The target is Ribonuclease III from Pleosporales, and the sequence shown may be only one domain of it.

Target sequence: MTDVKWFQNHLPYHFKDCSLLEEAFLAAGASISRSDVEGPEKGNKRLALVGDAALRLAVIDDWYKDNTEPSAGHERFLSVGTNDHLKQIAIKWGMERLIVENPTQKGQYPRETMAATVEAIIGAVWVDSDKNLAAVQKVLNTLND

Starting binder, a minibinder of 78 residues: MKTYTTLILDDKGGAVDFEAEARNNDEMAEIIAATVRKMAKGDPDLKVNVIVRKPSGKALAQRLTVREAGLLRRILNR

Structure prediction before any mutation:
């Protein structure tokens, strides 16, 4: 089983509270269905909400520094948050291997679960770093590359 | 010599995590391709995720089949 610590080694961020990164990979219901799993009943959903907001801010903050037209900023804002885009990030980075599943949802991961994982990782960085937007931006830029 | 860190995940549950020194990206690509082919045990259609942190600190990730391992040279140099 792949350790989330291996994944972290390839991010430009080192977690102070590794349980946040573990929570980011937790599917809803897994902690209820599996006796060996701890964490929120709703899985990573709360972190994903934080991450959705933070990733959009990170993208717009970077755009502002580029001093380009608002239409370019709007395009970046819309594209970074799409489920399709976030799912492609998850696939590229092999995140499927790290998701702690609810056994009743075997096989294919829904697109929402993969996208939520990426958002939750960003949310975990935001929380763990005590709201360090630069840290979020570095992680997001690495994941998008 | 420069240091790279690499994580390779295959779709059959295999995982290899290693640190290696290479003179350049081309040499590192050969090391990774050899490792991917060894993990495949003769299955060229096995899919893998290759995640690399380069000496510069830049990380990249790529999903590919073992048959495509020859593309790693292009991938590491992008």
């Amino acid at each position: 089983m792949t350790d989330v610590k291996w994944f972290q080694n390839h991010l430009p961020y080192h977690f102070k509270d590794c349980s946040l990164l573990e929570e980011a990979f937790l599917a809803a219901g897994a902690s209820i269905s599996r006796s060996d799993v701890e964490g929120p009943e709703k899985g990573n959903k709360r972190l994903a909400l934080v991450g959705d907001a933070a990733l959009r801010l990170a993208v717009i903050d970077d755009w502002y520094k580029d001093n380009t037209e608002p239409s370019a900023g709007h395009e970046r804002f819309l594209s970074v948050g799409t489920n399709d885009h976030l799912k492609q990030i998850a696939i590229k980075w092999g995140m499927e291997r790290l998701i702690v599943e609810n056994p009743t949802q075997k096989g294919q991961y829904p697109r929402e679960t993969m996208a939520a994982t990426v958002e939750a990782i960003i949310g975990a960085v935001w929380v763990d770093s005590d709201k360090n937007l630069a840290a979020v931006q570095k992680v997001l830029n690495t994941l998008n590359d | 010599m420069k240091t790279y860190t690499t994580l390779i995940l295959d779709d059959k549950g295999g995982a290899v995590d290693f640190e290696a020194e290479a003179r350049n990206n081309d040499e590192m690509a050969e090391i990774i391709a050899a490792t991917v082919r060894k993990m495949a045990k003769g299955d060229p259609d096995l899919k893998v995720n290759v995640i690399v942190r380069k000496p510069s600190g830049k990380a990249l990730a790529q999903r590919l089949t073992v048959r495509e391992a020859g593309l790693l040279r292009r991938i590491l140099n992008r």

Every structure, contact and ranking described here was computed; nothing was measured in an assay, so whether any of these designs really binds is unknown.

### Variant 1: L9W and Q62Y

Two binder positions changed at once. L9, on the first strand, packed against the target's G94 and R97, while Q62, on the fourth strand, only grazed the target's K92. Leucine became tryptophan and glutamine became tyrosine. Together the edits were expected to reduce affinity, and the starting design remained the best design so far. The model did not settle on a clear placement for either new side chain. A likely reason is size: two bulky aromatics had to fit where a medium-sized side chain and a lightly engaged one had been. The pair does not show which edit mattered more.

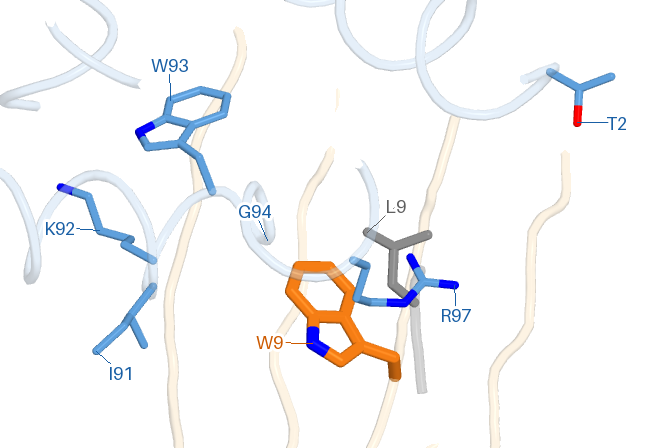
Close-up of L9W near the target's I91, K92, W93, G94 and R97, with the old side chain in gray, the new one in orange and the target's residues in blue. Here and below, any dashes link polar atoms that lie close in one sampled model; only those that persist from model to model count as bonds in the text.

### Variant 2: A61K

A61, on the binder's fourth strand, packed its small methyl group against the target's K92 and W93. This single edit replaced it with lysine, which is long and positively charged. The edit was expected to hurt, so A61 stayed. No reliable position emerged for the lysine. The probable problem is that it brought a positive charge, as well as extra length, to a spot beside the target's own positively charged K92.

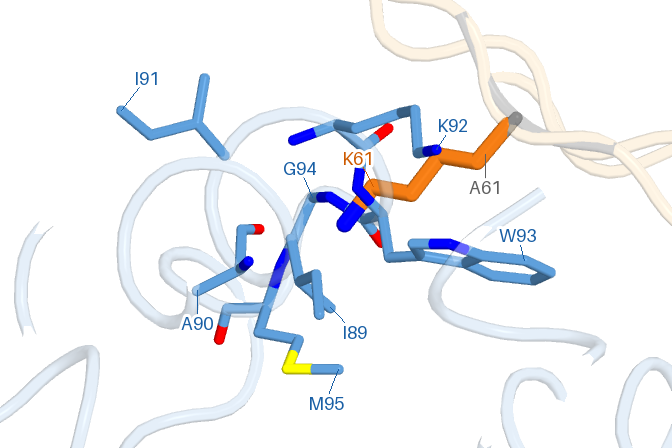
Close-up of A61K, laid onto the earlier design's pose, with the target's I91, K92, W93 and G94 nearby.

### Variant 3: R53W and L60I

R53, on the third strand, was well occupied in the starting design: its side chain hydrogen-bonded to the backbone of the target's N9 and L11 and packed against H10. L60, on the fourth strand, made only slight contact with the target's W93. The edits put tryptophan at 53 and isoleucine at 60. The combination was expected to reduce affinity and was not carried forward. Neither new residue was placed with confidence. Tryptophan cannot reproduce arginine's charge or its several hydrogen bonds, which may explain part of the loss, though L60I was never tested alone.

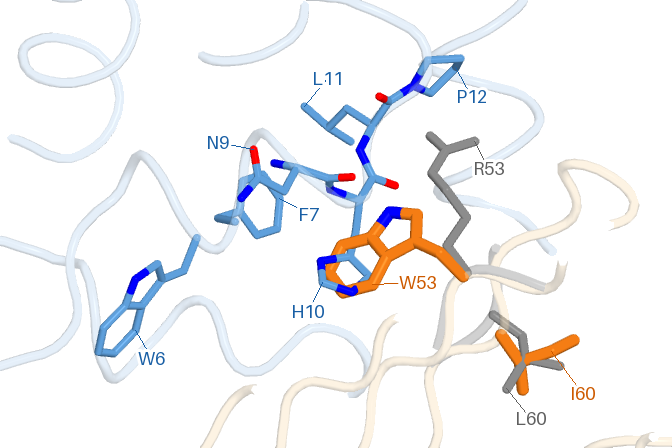
Close-up of R53W and L60I, laid onto the earlier design's pose, with the target's W6, F7, N9, H10, L11 and P12.

### Variant 4: I51L

I51 sat on the third strand and packed against the target's H10 and W93. The edit to leucine kept the residue greasy and the same size, changing only where the side chain branches. It was expected to enhance affinity, and L51 became part of the best design so far. In the model, L51 still packed on H10 and W93, but also reached the target's F7, and its backbone formed a hydrogen bond to H10. The wider contact with this aromatic group is the likely source of the gain.

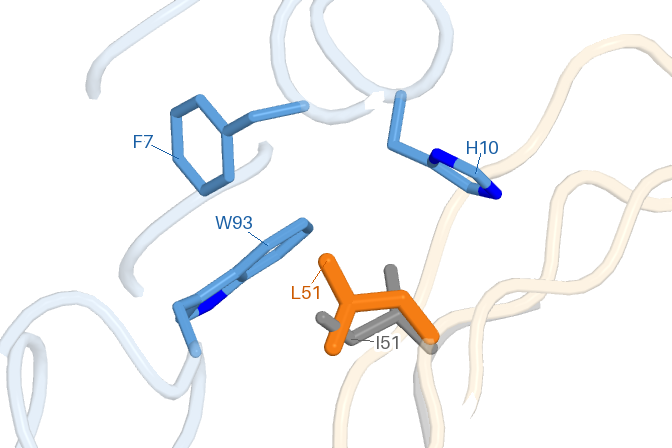
Close-up of I51L beside the target's F7, H10 and W93.

### Variant 5: N49D and A61M

N49, on the third strand, used its side chain to hydrogen-bond to the backbone of the target's I91 and K92, and it also packed on G94. A61 still rested on K92 and W93. Here asparagine became aspartate and alanine became methionine. The pair was expected to reduce affinity greatly, and both original residues were kept. Neither replacement found a dependable position. Aspartate has lost the amide group that lets asparagine both donate and accept hydrogen bonds, and methionine is much larger than alanine; either change, or both, could account for the drop.

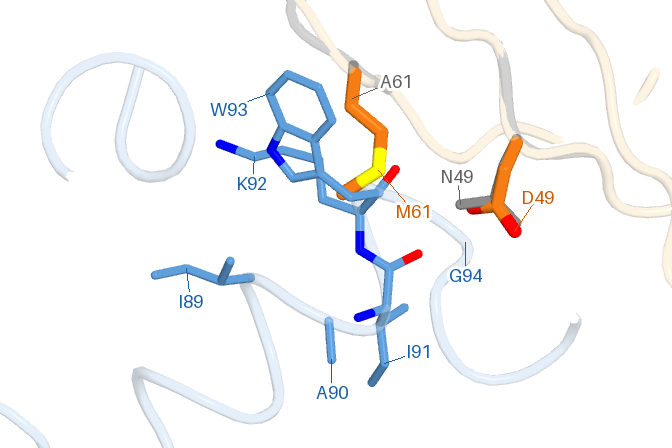
Close-up of N49D and A61M, laid onto the earlier design's pose, with the target's I91, K92, W93 and G94.

### Variant 6: G14N and R53T

G14, on the second strand, made a hydrogen bond through its backbone to the target's R97. R53, which had been busier in the starting design, now had only light contact with N9, H10, L11 and P12. The edits introduced asparagine at 14 and threonine at 53. This variant was expected to hurt, and the best design so far kept G14 and R53. The model left both new residues without a trustworthy placement. Asparagine adds a side chain where glycine has none, which may have disturbed the contact with R97, but the result cannot be assigned to either edit.

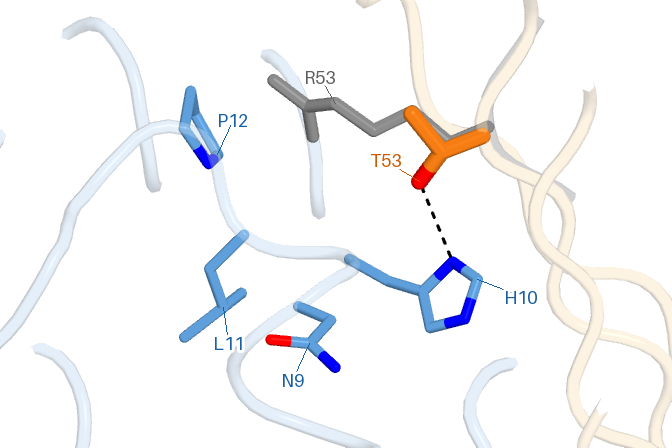
Close-up of R53T near the target's N9, H10, L11 and P12.

### Variant 7: D11E

D11 lay in a loop and had no steady contact with the target. The edit to glutamate kept the negative charge and lengthened the side chain slightly. Predicted affinity was essentially unchanged, and D11 was retained. E11 came just within reach of the target's R97, and elsewhere the binder's R63 formed a salt bridge with the target's E96. Neither new contact appears to have counted for much.

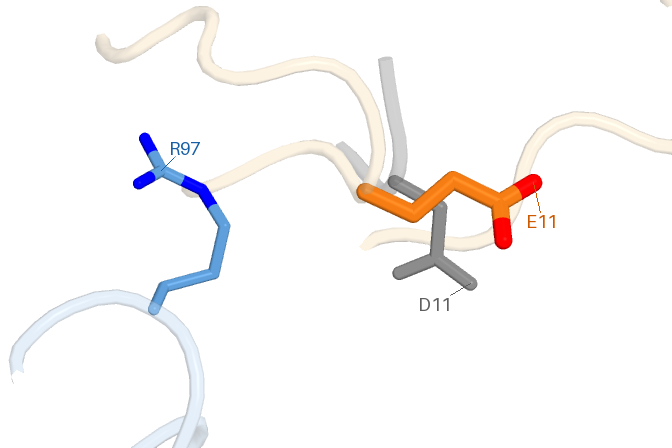
Close-up of D11E near the target's R97.

### Variant 8: L7I and V52T

L7, on the first strand, packed against the target's W6. V52, on the third, touched H10 only lightly. Leucine became isoleucine, and valine became the similarly shaped but more polar threonine. The two edits together were expected to reduce affinity greatly, and they were set aside. Neither had a clear modelled position. Isoleucine is as greasy as leucine but branches differently, so a poorer fit against W6 is possible; V52T may also have contributed.

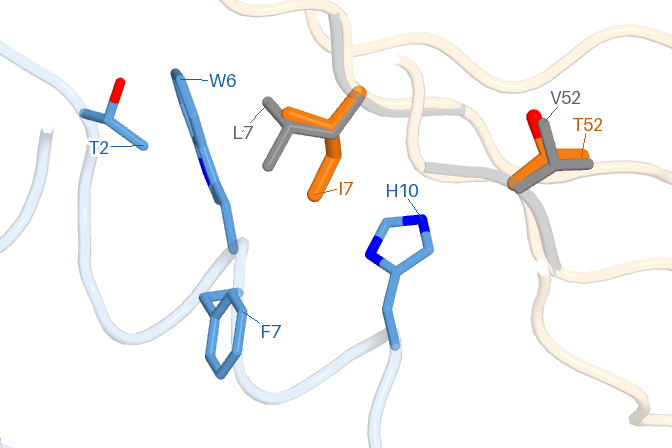
Close-up of L7I and V52T, laid onto the earlier design's pose, with the target's W6, F7 and H10.

### Variant 9: A59T

A59, on the fourth strand, packed against the target's H10. Threonine is a little larger and carries a hydroxyl group. The edit was expected to make little difference, so A59 remained in place. T59 did gain contacts: its side chain hydrogen-bonded to the backbone of H10 and packed on both H10 and W93, while the binder's L7 now packed on F7. The contacts do not explain why these additions brought no predicted benefit.

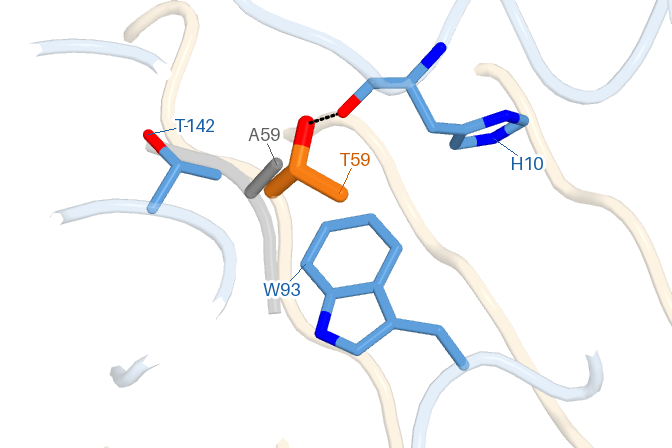
Close-up of A59T beside the target's H10, W93 and T142.

### Variant 10: L9P and L51I

L9 still packed on G94 and R97. L51 packed on F7, H10 and W93, with its backbone bonded to H10. The edits put proline at 9 and returned position 51 to isoleucine. Affinity was expected to fall sharply, and both leucines were kept. No convincing pose appeared for either residue. Proline lacks the backbone hydrogen that strands normally use in pairing, so it may have disrupted the first strand, while the return to isoleucine undid an edit that had helped by itself.

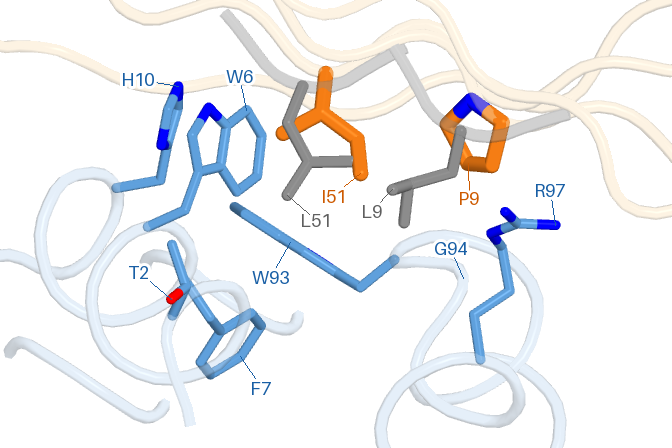
Close-up of L9P and L51I with the target's W6, F7, H10, W93, G94 and R97.

### Variant 11: A61W and R63V

A61 kept its place against K92 and W93, and R63, also on the fourth strand, lightly touched I91 and K92. Tryptophan replaced the alanine and valine replaced the arginine. The pair was expected to hurt badly, leaving the best design so far unchanged. Again, the new side chains had no well-defined location. Tryptophan is far bulkier than alanine, so crowding at 61 is a reasonable suspicion, but the loss of R63 cannot be ruled out as a cause.

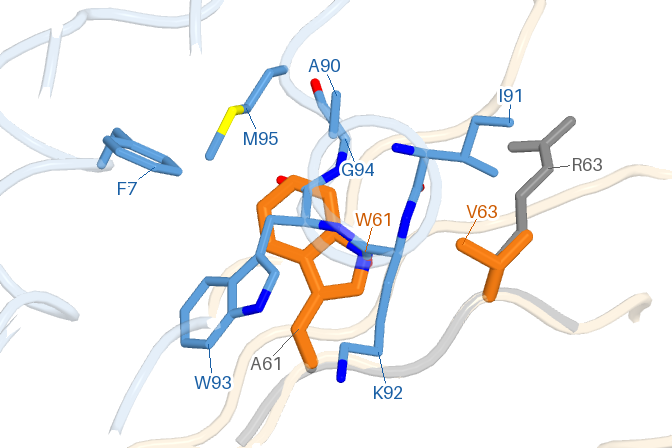
Close-up of A61W and R63V, laid onto the earlier design's pose, with the target's I91, K92, W93 and G94.

### Variant 12: D17P and R53T

D17, on the second strand, packed on the target's W6. R53 had only loose contact with N9, H10, L11 and P12. Proline replaced the aspartate, and threonine was placed at 53, this time without any change at G14. The pair was expected to enhance affinity greatly, and both edits were carried forward. P17 still packed on W6, and T53 hydrogen-bonded to H10. T5 now packed on H10, although the backbone hydrogen bonds from T5 and L51 to H10 were gone. Proline offers an uncharged, greasy surface to an aromatic ring, which may have helped, but the two edits' shares were not separated.

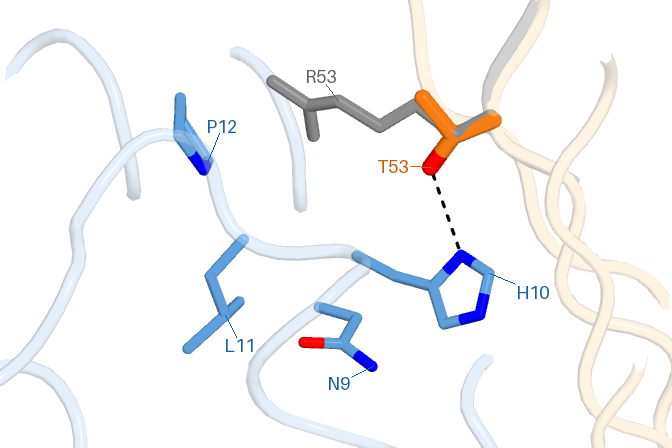
Close-up of R53T near the target's N9, H10, L11 and P12.

### Variant 13: T5K and L60R

T5, on the first strand, packed on H10, while L60 on the fourth only brushed W93. Lysine and arginine took their places, adding two positive charges. The variant was expected to help, and both edits joined the best design so far. K5 touched H10 only slightly, and A59 no longer packed there. R60, however, formed a salt bridge with D145, the target's last residue. That pairing of opposite charges is the likelier reason for the gain, though K5 was not tested separately.

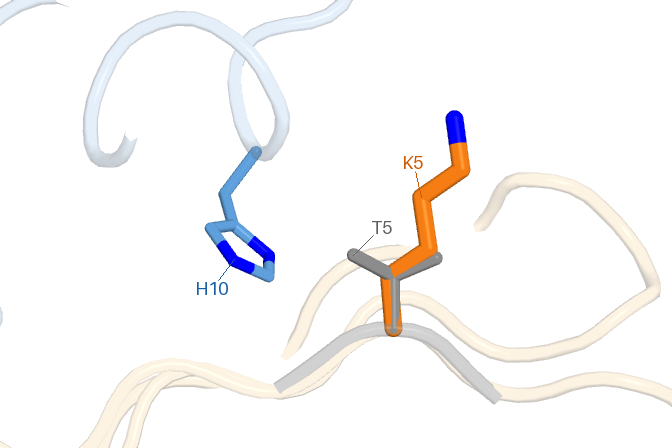
Close-up of T5K near the target's H10.

### Variant 14: F18Y

F18 lay on the second strand without steady contact with the target. Tyrosine keeps the aromatic ring and adds a hydroxyl group. The edit was expected to reduce affinity, and F18 was kept. Y18 made no steady contact either, so the interface does not explain the result. An effect within the binder itself is possible, but nothing here demonstrates it.

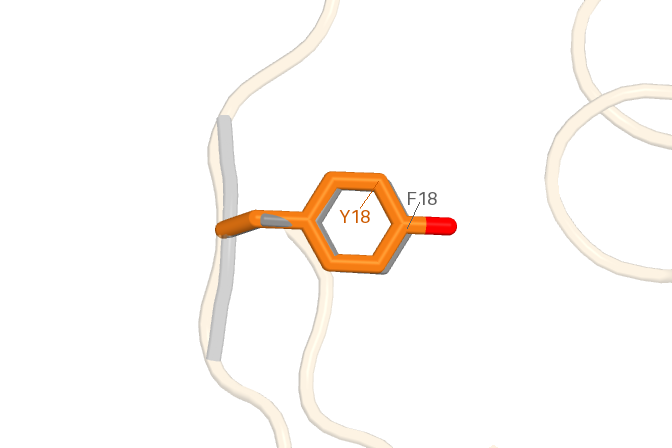
Close-up of F18Y, with no target residue close enough to be drawn.

### Variant 15: D10Q and T53A

D10, on the first strand, held the target's R97 through a backbone hydrogen bond, and T53 hydrogen-bonded to H10. Glutamine replaced the aspartate and alanine replaced the threonine. A large loss of affinity was expected, and neither edit was adopted. Q10 barely reached R97, and A53 sat only loosely near N9 and H10. G14's backbone bond to R97 and R63's packing on I91 also disappeared. K5 and L51 formed new backbone hydrogen bonds to H10, and K5 packed on N9, evidently without making up the difference. Alanine has no hydroxyl with which to replace threonine's bond, one probable part of the loss.

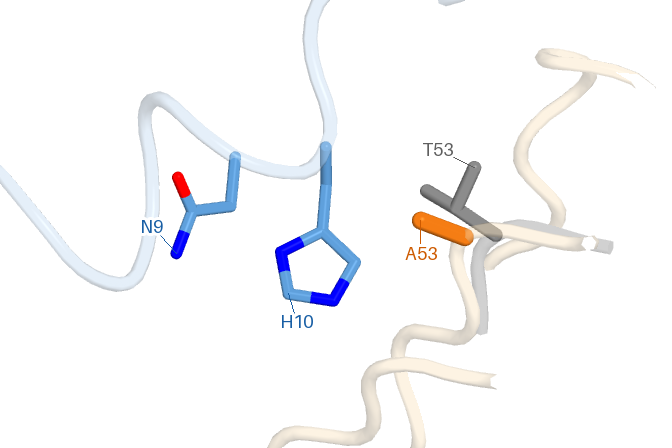
Close-up of T53A near the target's N9 and H10.

### Variant 16: A15S and Q62E

A15, on the second strand, packed on W6, and Q62 remained at the edge of K92. Serine and glutamate were introduced. Predicted affinity held about level, so the original residues stayed. S15 hydrogen-bonded to the target's D3 in place of packing on W6, and E62 touched K92 no more firmly than Q62 had. The new polar contact may simply have offset the lost packing.

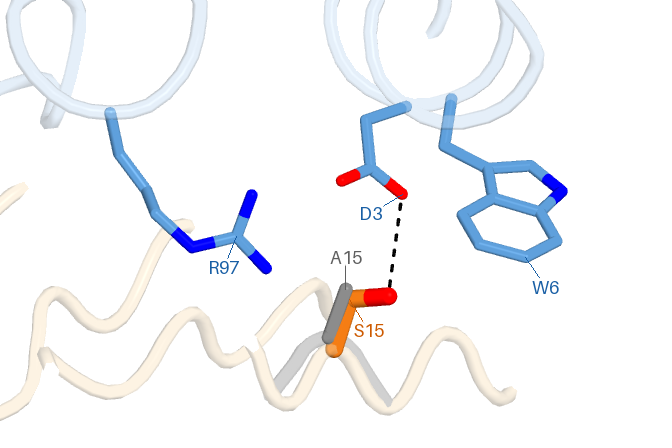
Close-up of A15S beside the target's D3, W6 and R97.

### Variant 17: D11E and Q62E

D11 had no steady contact with the target, and Q62 had only a faint one with K92. Both became glutamate. No meaningful change in affinity was expected, and neither edit was kept. E11 remained out of contact, and E62 still only skimmed K92. Opposite charges attract, but the modelled contact at 62 was probably too slight for that to matter.

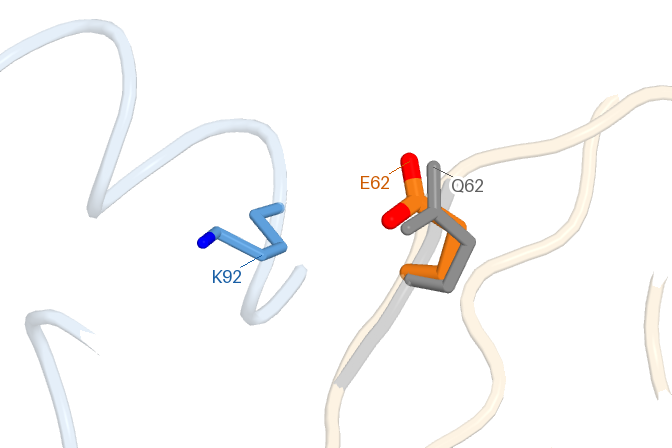
Close-up of Q62E near the target's K92.

### Variant 18: T6V and A59T

T6, on the first strand, lightly touched H10, and A59 had marginal contact with H10, W93 and T142. Valine replaced the threonine at 6, and threonine replaced the alanine at 59. The pair was expected to leave affinity about the same, and the best design so far stood. V6 stayed at the margin of H10. T59 hydrogen-bonded through its side chain to the backbone of H10 and packed on W93, and L7 packed on H10. As when A59T was tried alone, the added contacts brought no predicted gain.

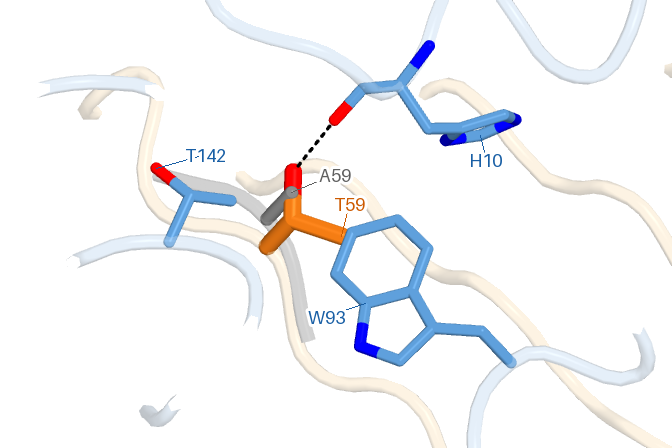
Close-up of A59T near the target's H10, W93 and T142.

### The overall best design

The best design overall was the one reached with T5K and L60R, which also carried I51L, D17P and R53T. It was expected to bind far more strongly than the starting design, and its interface was modelled with confidence.

Final binder: MKTYKTLILDDKGGAVPFEAEARNNDEMAEIIAATVRKMAKGDPDLKVNVLVTKPSGKARAQRLTVREAGLLRRILNR

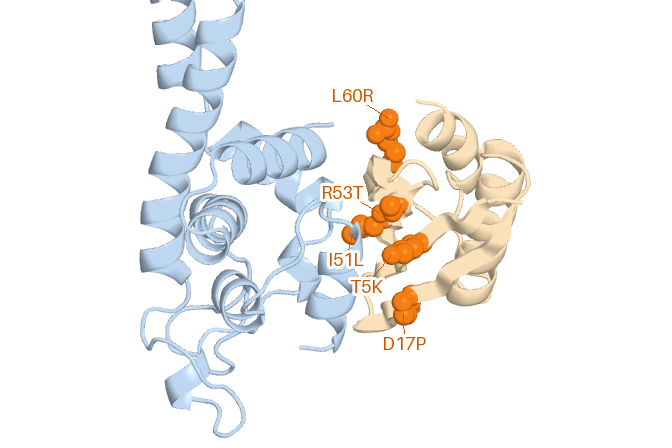
The whole final complex, with the target in pale blue, the binder in pale orange and the side chains that differ from the start as orange spheres.

### What this target wants from a binder

The predictions favor a greasy, closely fitted surface against the target's W6, F7, H10 and W93. Leucine at binder position 51 has the clearest support, since I51L helped by itself. L7 also belongs to this surface, and proline at 17 fits beside W6, although its benefit was never separated from that of R53T.

Around the target's R97, the first two strands do much of their work through backbone hydrogen bonds from D10, G13 and G14. Leucine at 9 packs alongside, and both variants that replaced it fared worse, each with a second edit present. Keeping these positions is the cautious choice.

Near K92 and W93, position 61 favors a small side chain. Lysine hurt there alone, and methionine and tryptophan appeared only in losing pairs. Asparagine at 49 suits the exposed backbone of I91 and K92; aspartate is a doubtful substitute, tested only alongside A61M.

At 53, threonine can hydrogen-bond to H10, but its record depends on its partners: it was part of a losing pair with G14N and a strongly winning one with D17P. At 60, a positive charge suits the target's D145, with the reservation that L60R arrived with T5K.

Other positions offer less. A59T, D11E and Q62E brought no predicted gain wherever they appeared, even when they added contacts. F18 is best left alone, though its contacts do not say why. The broader lesson is that more contacts did not reliably mean a better prediction; fit, and charge placed opposite its counterpart, were the safer guides.